Mutations in a minibinder against a Coemansia LigT-like protein

The target is a LigT-like protein from Coemansia.

Target sequence: MSSKYSLWLCPPTTSTTHSVLDAAIAKLSLSLGTPRFAPHVTLFSPIMASSDAEALEQTSAFVGQLRQQNKDGAMGISVDIGDLATGSTFYQCVFLECPGSPELFKANSIARQHWRIESQPQFRPHISLVYNNCPTDKLAKMKAQVRAALPADMPMLSFVATDIYVVKTAGPLSQWSCAGTVSISSKEDN

Starting binder sequence: MSYDDARDVLEDKEPYMNEENRRIFREKDRLLQEYLRENRLSREERREAERRVIRVFYPIIEDLIP

Predicted starting complex, target first:
Amino acid sequence: MSSKYSLWLCPPTTSTTHSVLDAAIAKLSLSLGTPRFAPHVTLFSPIMASSDAEALEQTSAFVGQLRQQNKDGAMGISVDIGDLATGSTFYQCVFLECPGSPELFKANSIARQHWRIESQPQFRPHISLVYNNCPTDKLAKMKAQVRAALPADMPMLSFVATDIYVVKTAGPLSQWSCAGTVSISSKEDN
Amino acid sequence: MSYDDARDVLEDKEPYMNEENRRIFREKDRLLQEYLRENRLSREERREAERRVIRVFYPIIEDLIP
Repeated sequence: MSSKYSLWLCPPTTSTTHSVLDAAIAKLSLSLGTPRFAPHVTLFSPIMASSDAEALEQTSAFVGQLRQQNKDGAMGISVDIGDLATGSTFYQCVFLECPGSPELFKANSIARQHWRIESQPQFRPHISLVYNNCPTDKLAKMKAQVRAALPADMPMLSFVATDIYVVKTAGPLSQWSCAGTVSISSKEDN
Repeated sequence: MSYDDARDVLEDKEPYMNEENRRIFREKDRLLQEYLRENRLSREERREAERRVIRVFYPIIEDLIP
């Protein structure tokens, strides 16, 4: 039986970007009564695998392709943070757009080739801040609430992801778990 | 991705779909199953019919990626 996995790029937990995003998500979760989750960009999903070990093996093979085809991003993938936006779906309700480096878009393109997904919509990298089924007529108010919870310099923040988190995202959020990480840079190729 | 994998993803995330996407998902799945049941298709014809429905599902799956 297969399960569903997502590849996440996460700000390092010791970074300012992580602290700011995590605090904002926690504050919004408390005030809105919505789920709390770790700050991340979803690089690619879904990966179908029958175990955590298989999901990690598939991701390692992908990273091998990534290193071969994206040598300019060999030490990590840069993620820039852009403007706040809204959407009409639960997992994409209020989020920060990531106007992305070429290496971020190329990494997604390589993932689509690796998992043979050709007909997906255009990759639009983002960092979710709120998961909610918000009525369309209330999205503008919610966006203003989220903006007030963020520092004014949020669009000037960025991070470099050096690891890919392989996250089992099946079932409700309370059942999600990290299967592990795969380093974008291998010590062995040094 | 197989049709069964795509359907499994959508069933897992169905509580989070909006009304329109849920309707599209269930209508297209029903129509595909009727088509496959009522016609004698080669293996390739079956795979092509499944791929056409999977293409309809991809935007819905994208909206449900956490």

All structures, and the interface effects judged from them, are computed rather than measured.

1. The first trial applies p.Val9Leu/p.Pro15Glu/p.Arg55Phe to the starting binder, the initial parent. Binder Val9 in helix 1 rests against target Lys4, Pro46 and Met48, while the other two positions have no stable partner. Predicted affinity falls sharply, and the mutations are dropped. Leu9 keeps only target Lys4, and binder Asp12 loses its packing against target Lys4 and Ala170. Leucine may fit this patch poorly, although its effect is not isolated.

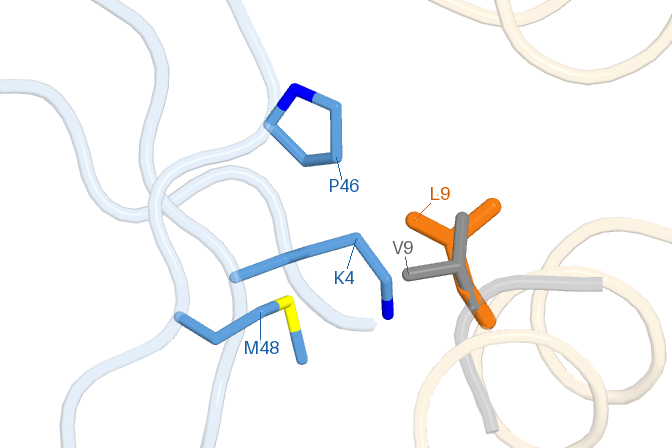
Binder p.Val9Leu, with the old side chain in gray, the new one in orange, and target Lys4, Pro46 and Met48 in blue. Each close-up shows one of several predicted models, with close polar atoms joined by dashes; the description keeps to bonds found in a majority of the models.

2. In p.Met1Tyr/p.Asp12Gln/p.Leu64Phe, the outgoing Met1 contacts target Pro46, and Leu64 grazes target Tyr91. Binder Asp12 lies against target Lys4 and Ala170 and hydrogen-bonds to the target Gly171 backbone. The predicted effect is strongly negative, so the parent stays. The variant cannot be placed reliably, leaving no contacts to explain the result.

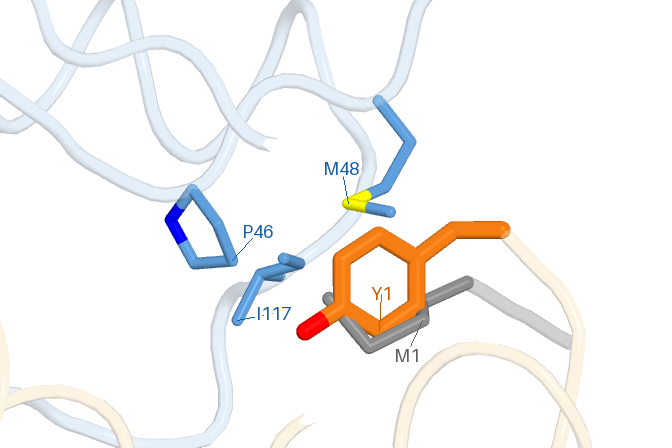
Binder p.Met1Tyr with target Pro46, Met48 and Ile117.

3. The pair p.Glu19Asp/p.Pro59Glu changes Glu19 in helix 2, which has no lasting target contact, and Pro59 in helix 3, which touches target Pro121. Predicted affinity rises, and the variant becomes the parent. Asp19 remains free, and Glu59 keeps the proline's contact. Binder Tyr16, Asn18 and Asp63 gain polar bonds to target Phe90, Ser88 and Arg124, respectively, while binder Lys13 and Ile61 lose contacts. Removing a helical proline may let the binder settle better, but neither mutation is tested alone.

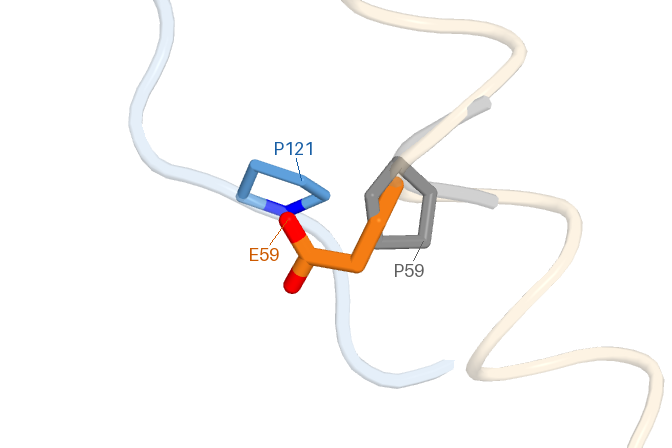
Binder p.Pro59Glu with target Pro121.

4. Next comes p.Tyr16Thr/p.Pro66Arg. Binder Tyr16 in helix 1 lies against target Phe90 and Tyr91. The binder's terminal Pro66 sits among target Tyr91, Thr169 and Trp176, its backbone hydrogen-bonded to target Trp8 and Thr42. The pair is predicted to diminish binding greatly and is discarded. No dependable binding mode emerges, possibly because both rings suit their aromatic neighbors better than the replacements do.

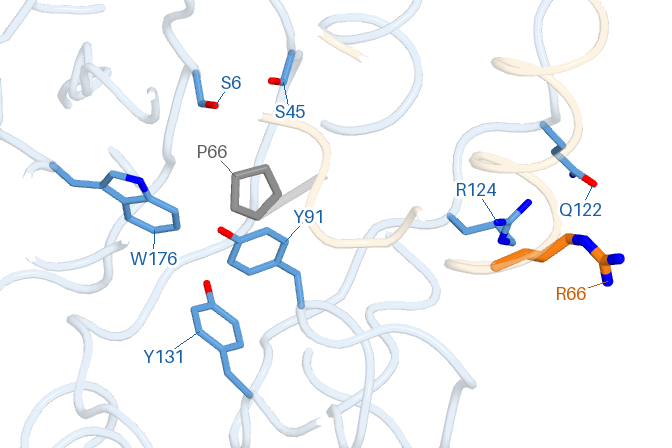
Binder p.Pro66Arg, overlaid on the parent's pose, with target residues including Tyr91, Tyr131 and Trp176.

5. With p.Asp5Ser/p.Tyr16Leu, helix 1 changes where Asp5 meets target Met48 and where Tyr16 meets target Phe90 and Tyr91. Predicted affinity falls steeply, and the parent is retained. The binder's placement is uncertain. Hydrophobicity alone may be insufficient at position 16, though Ser5 could contribute.

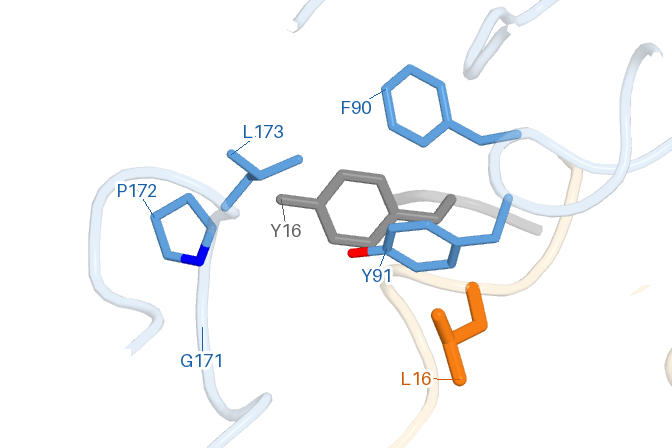
Binder p.Tyr16Leu, overlaid on the parent's pose, with target residues including Phe90, Tyr91 and Pro172.

6. The single mutation p.Tyr16Lys puts a flexible, charged side chain in place of the ring beside target Phe90 and Tyr91. The predicted effect is strongly negative, and lysine is not kept. Again the complex has no reliable arrangement. This trial isolates position 16 and suggests that its aromatic packing helps anchor the binder.

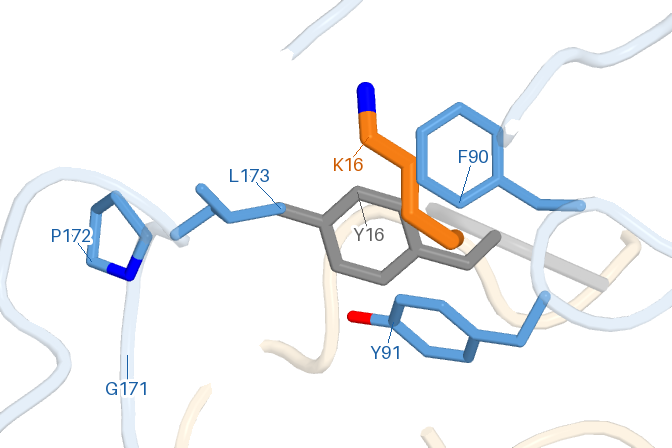
Binder p.Tyr16Lys with target Phe90, Tyr91, Gly171, Pro172 and Leu173.

7. Before p.Asn21Gln/p.Arg55Asp/p.Asp63Glu, binder Asn21 in helix 2 has no regular partner. In helix 3, Arg55 brushes target Glu118, and Asp63 forms a salt bridge with target Arg124 and a backbone hydrogen bond to target Thr89. Predicted affinity is essentially unchanged, so the parent stays. Gln21 grazes target Thr89, Asp55 hydrogen-bonds to target Ser119, and Glu63 trades the salt bridge for a backbone bond to target Gln92. Binder Lys13 and Pro66 lose contacts, so gains and losses may cancel.

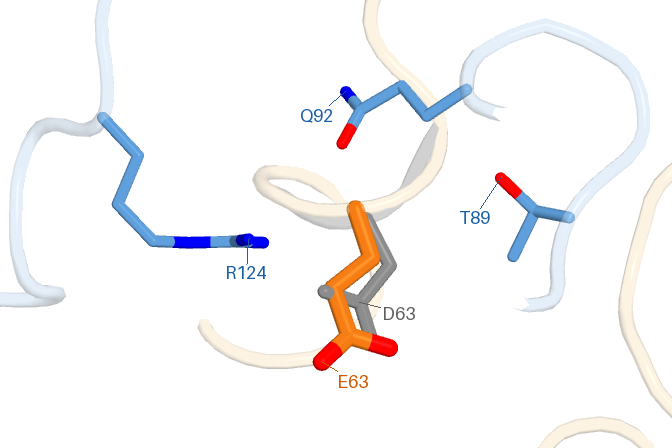
Binder p.Asp63Glu with target Thr89, Gln92 and Arg124.

8. The set p.Asp5Ile/p.Asp63Phe/p.Ile65Ser replaces Asp5, beside target Met48, and Asp63, paired with target Arg124. It also changes Ile65 in the binder's tail, which contacts target Thr42, Ser45 and Gln92. It is predicted to diminish binding markedly and is dropped. Ile5 keeps its contact, Phe63 leans on target Thr89 without the former polar bonds, and Ser65 retains only target Ser45. Binder Asp8 also loses a salt bridge to target Lys4. These losses plausibly outweigh contacts regained by binder Lys13 and Ile61.

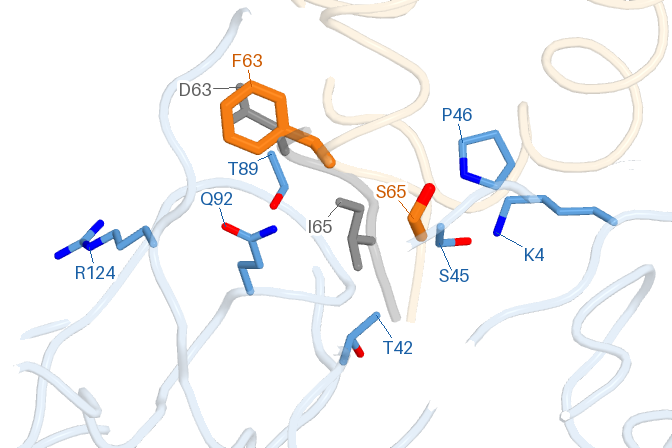
Binder p.Asp63Phe/p.Ile65Ser with target residues including Thr42, Ser45, Thr89 and Arg124.

9. In p.Asn18Ser/p.Arg51Ile, the original loop residue Asn18 hydrogen-bonds to target Ser88, and Arg51 in helix 3 lies against target Glu118. Predicted affinity falls, leaving the parent in place. Both replacements only skim those partners, suggesting that reach and polar character matter at one or both sites.

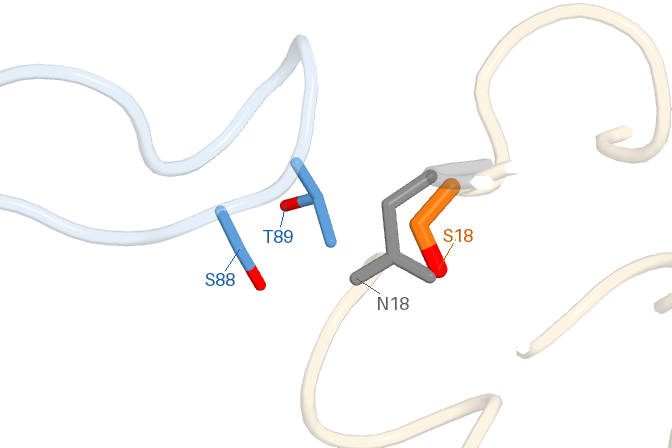
Binder p.Asn18Ser with target Ser88 and Thr89.

10. The combination p.Arg55Asp/p.Glu62Gln/p.Asp63Glu revisits Arg55, near target Glu118, and Asp63, bonded to target Thr89 and Arg124. Binder Glu62 contacts target Gln92 and Pro121 and forms a salt bridge with target Arg112. The predicted effect is positive, and all three mutations are carried forward. Asp55 and Glu63 bond as in trial 7, Gln62 exchanges its salt bridge for a hydrogen bond to the target Ser45 backbone, and binder Ile61 regains target Pro46. Unlike glutamate, glutamine can donate such a bond. That may explain the difference from trial 7, although that variant also carried Gln21.

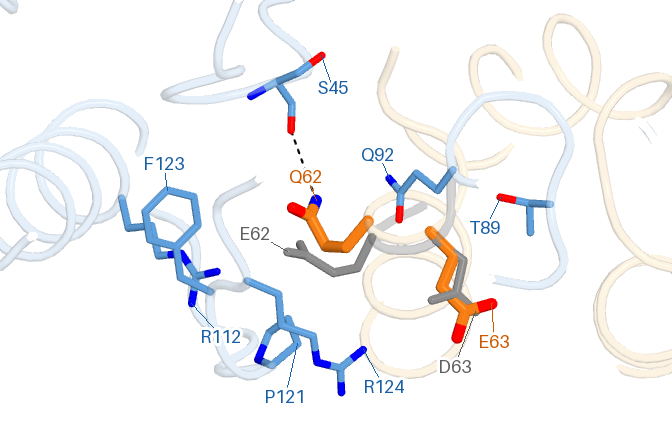
Binder p.Glu62Gln/p.Asp63Glu with target residues including Ser45, Thr89, Gln92 and Arg112.

11. The mutations p.Asp5Glu/p.Tyr16Phe/p.Ile65Val alter the side chains facing target Met48, target Phe90 and Tyr91, and target Thr42 and Ser45, respectively. Predicted affinity falls sharply, and none is adopted. Phe16 preserves the tyrosine's contacts, but Glu5 only grazes target Ser2 and Met48, and Val65 loses target Thr42 and Gln92. Other contacts shift too, so the cause may be spread across the interface and cannot be assigned to the missing hydroxyl.

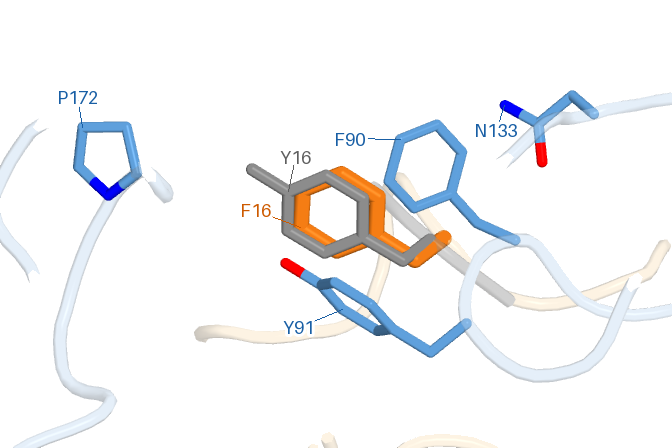
Binder p.Tyr16Phe with target Phe90, Tyr91, Asn133 and Pro172.

12. At the end of helix 3, p.Leu64Ser replaces a leucine resting on target Thr89. The mutation is predicted to boost binding and joins the parent. Ser64 lightly touches target Tyr91 and Gln92, while binder Ile65 loses target Thr42 and binder Pro66 loses target Trp8. The contacts do not explain the gain, though a small polar residue may suit this position better than a bulky hydrophobic one.

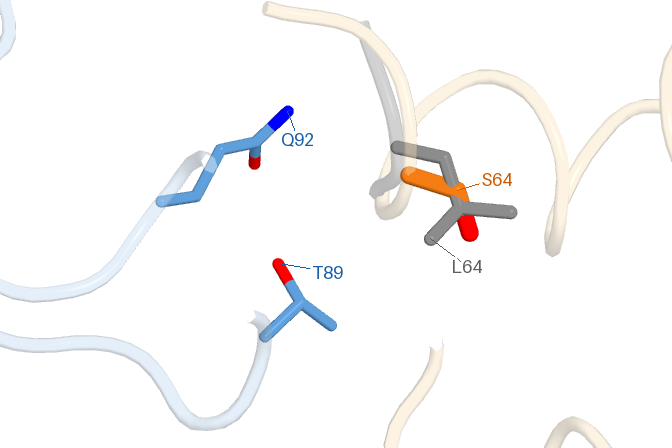
Binder p.Leu64Ser with target Thr89 and Gln92.

13. In helix 1, p.Lys13Val replaces a lysine that hydrogen-bonds to the target Thr169 backbone. The predicted effect is about neutral, and lysine stays. Val13 just reaches target Lys4, whose salt bridge moves from binder Asp8 to Asp12. The lysine's hydrogen bond therefore appears dispensable.

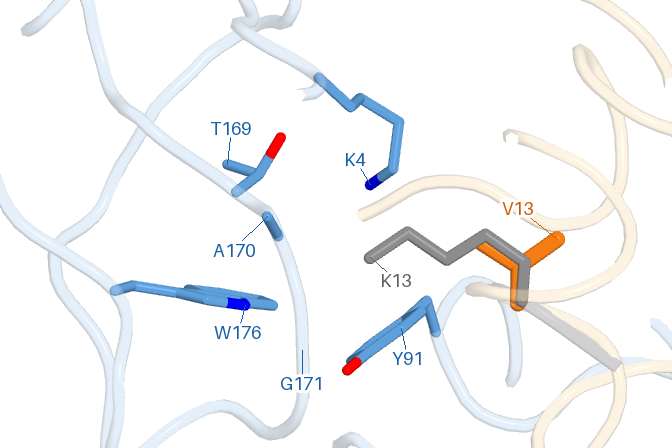
Binder p.Lys13Val with target residues including Lys4, Tyr91 and Thr169.

14. With p.Glu63Leu, the binder changes a residue whose backbone bonds to target Thr89 and Gln92. Predicted affinity holds roughly level, and the parent is kept. Leu63 retains the bond to target Thr89, suggesting that this position now acts mainly through its backbone.

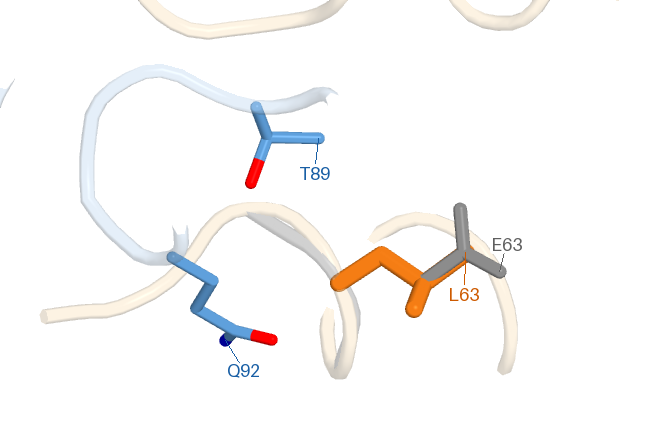
Binder p.Glu63Leu with target Thr89 and Gln92.

15. Before p.Asp12Glu/p.Arg51Gln/p.Ile65Val, binder Asp12 contacts target Lys4, Ala170 and Gly171. Binder Arg51 forms a salt bridge with target Glu118, and binder Ile65 meets target Ser45 and Gln92. The set is predicted to diminish binding and is not kept. Glu12 adds a salt bridge to target Lys4 and Val65 adds target Thr42, but Gln51 touches target Glu118 without charge pairing, and binder Met1 loses target Met48. As in trial 9, losing Arg51 is a plausible but unisolated cause.

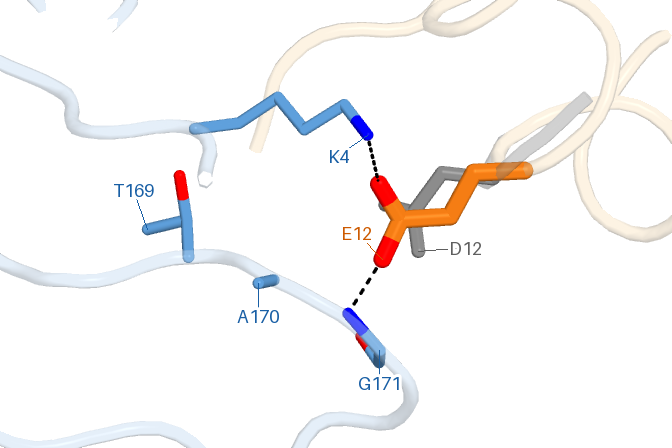
Binder p.Asp12Glu with target Lys4, Thr169, Ala170 and Gly171.

The best design, from trial 12, carries p.Glu19Asp/p.Arg55Asp/p.Pro59Glu/p.Glu62Gln/p.Asp63Glu/p.Leu64Ser. Its predicted affinity is far above that of the start, and its interface is modelled with confidence.

Final binder sequence: MSYDDARDVLEDKEPYMNDENRRIFREKDRLLQEYLRENRLSREERREAERRVIDVFYEIIQESIP

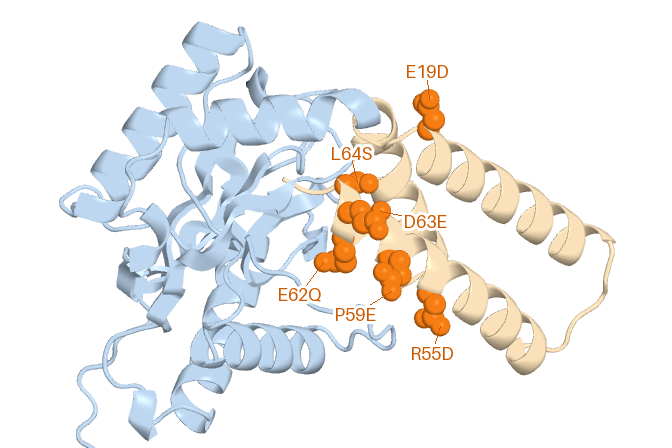
The final complex, with the target in pale blue, the binder in pale orange and side chains that differ from the start as orange spheres.

The predictions favor a binder that keeps Tyr16 against target Phe90 and Tyr91. Evidence from combined mutations also supports a compact Val9 on target Pro46 and Met48, an acidic residue 12 near target Lys4, and Asn18 reaching target Ser88. In the binder's tail, it supports Ile65 beside target Ser45 and Pro66 against target Tyr91 and Trp176.

Along helix 3, binder Tyr58 and Ile61, never varied, pack against target Ile117 and Pro46, respectively. The favored side chains around them are polar: Arg51 for target Glu118, Asp55 for target Ser119, Glu59 beside target Pro121, Gln62 for the target Ser45 backbone, and a small Ser64. Binder positions 13 and 63 tolerate valine and leucine, respectively. The predictions argue most directly against lysine at position 16 and, less certainly, against other replacements there, extra bulk at 9 or 64, smaller residues at 65, and loss of Arg51 or Pro66.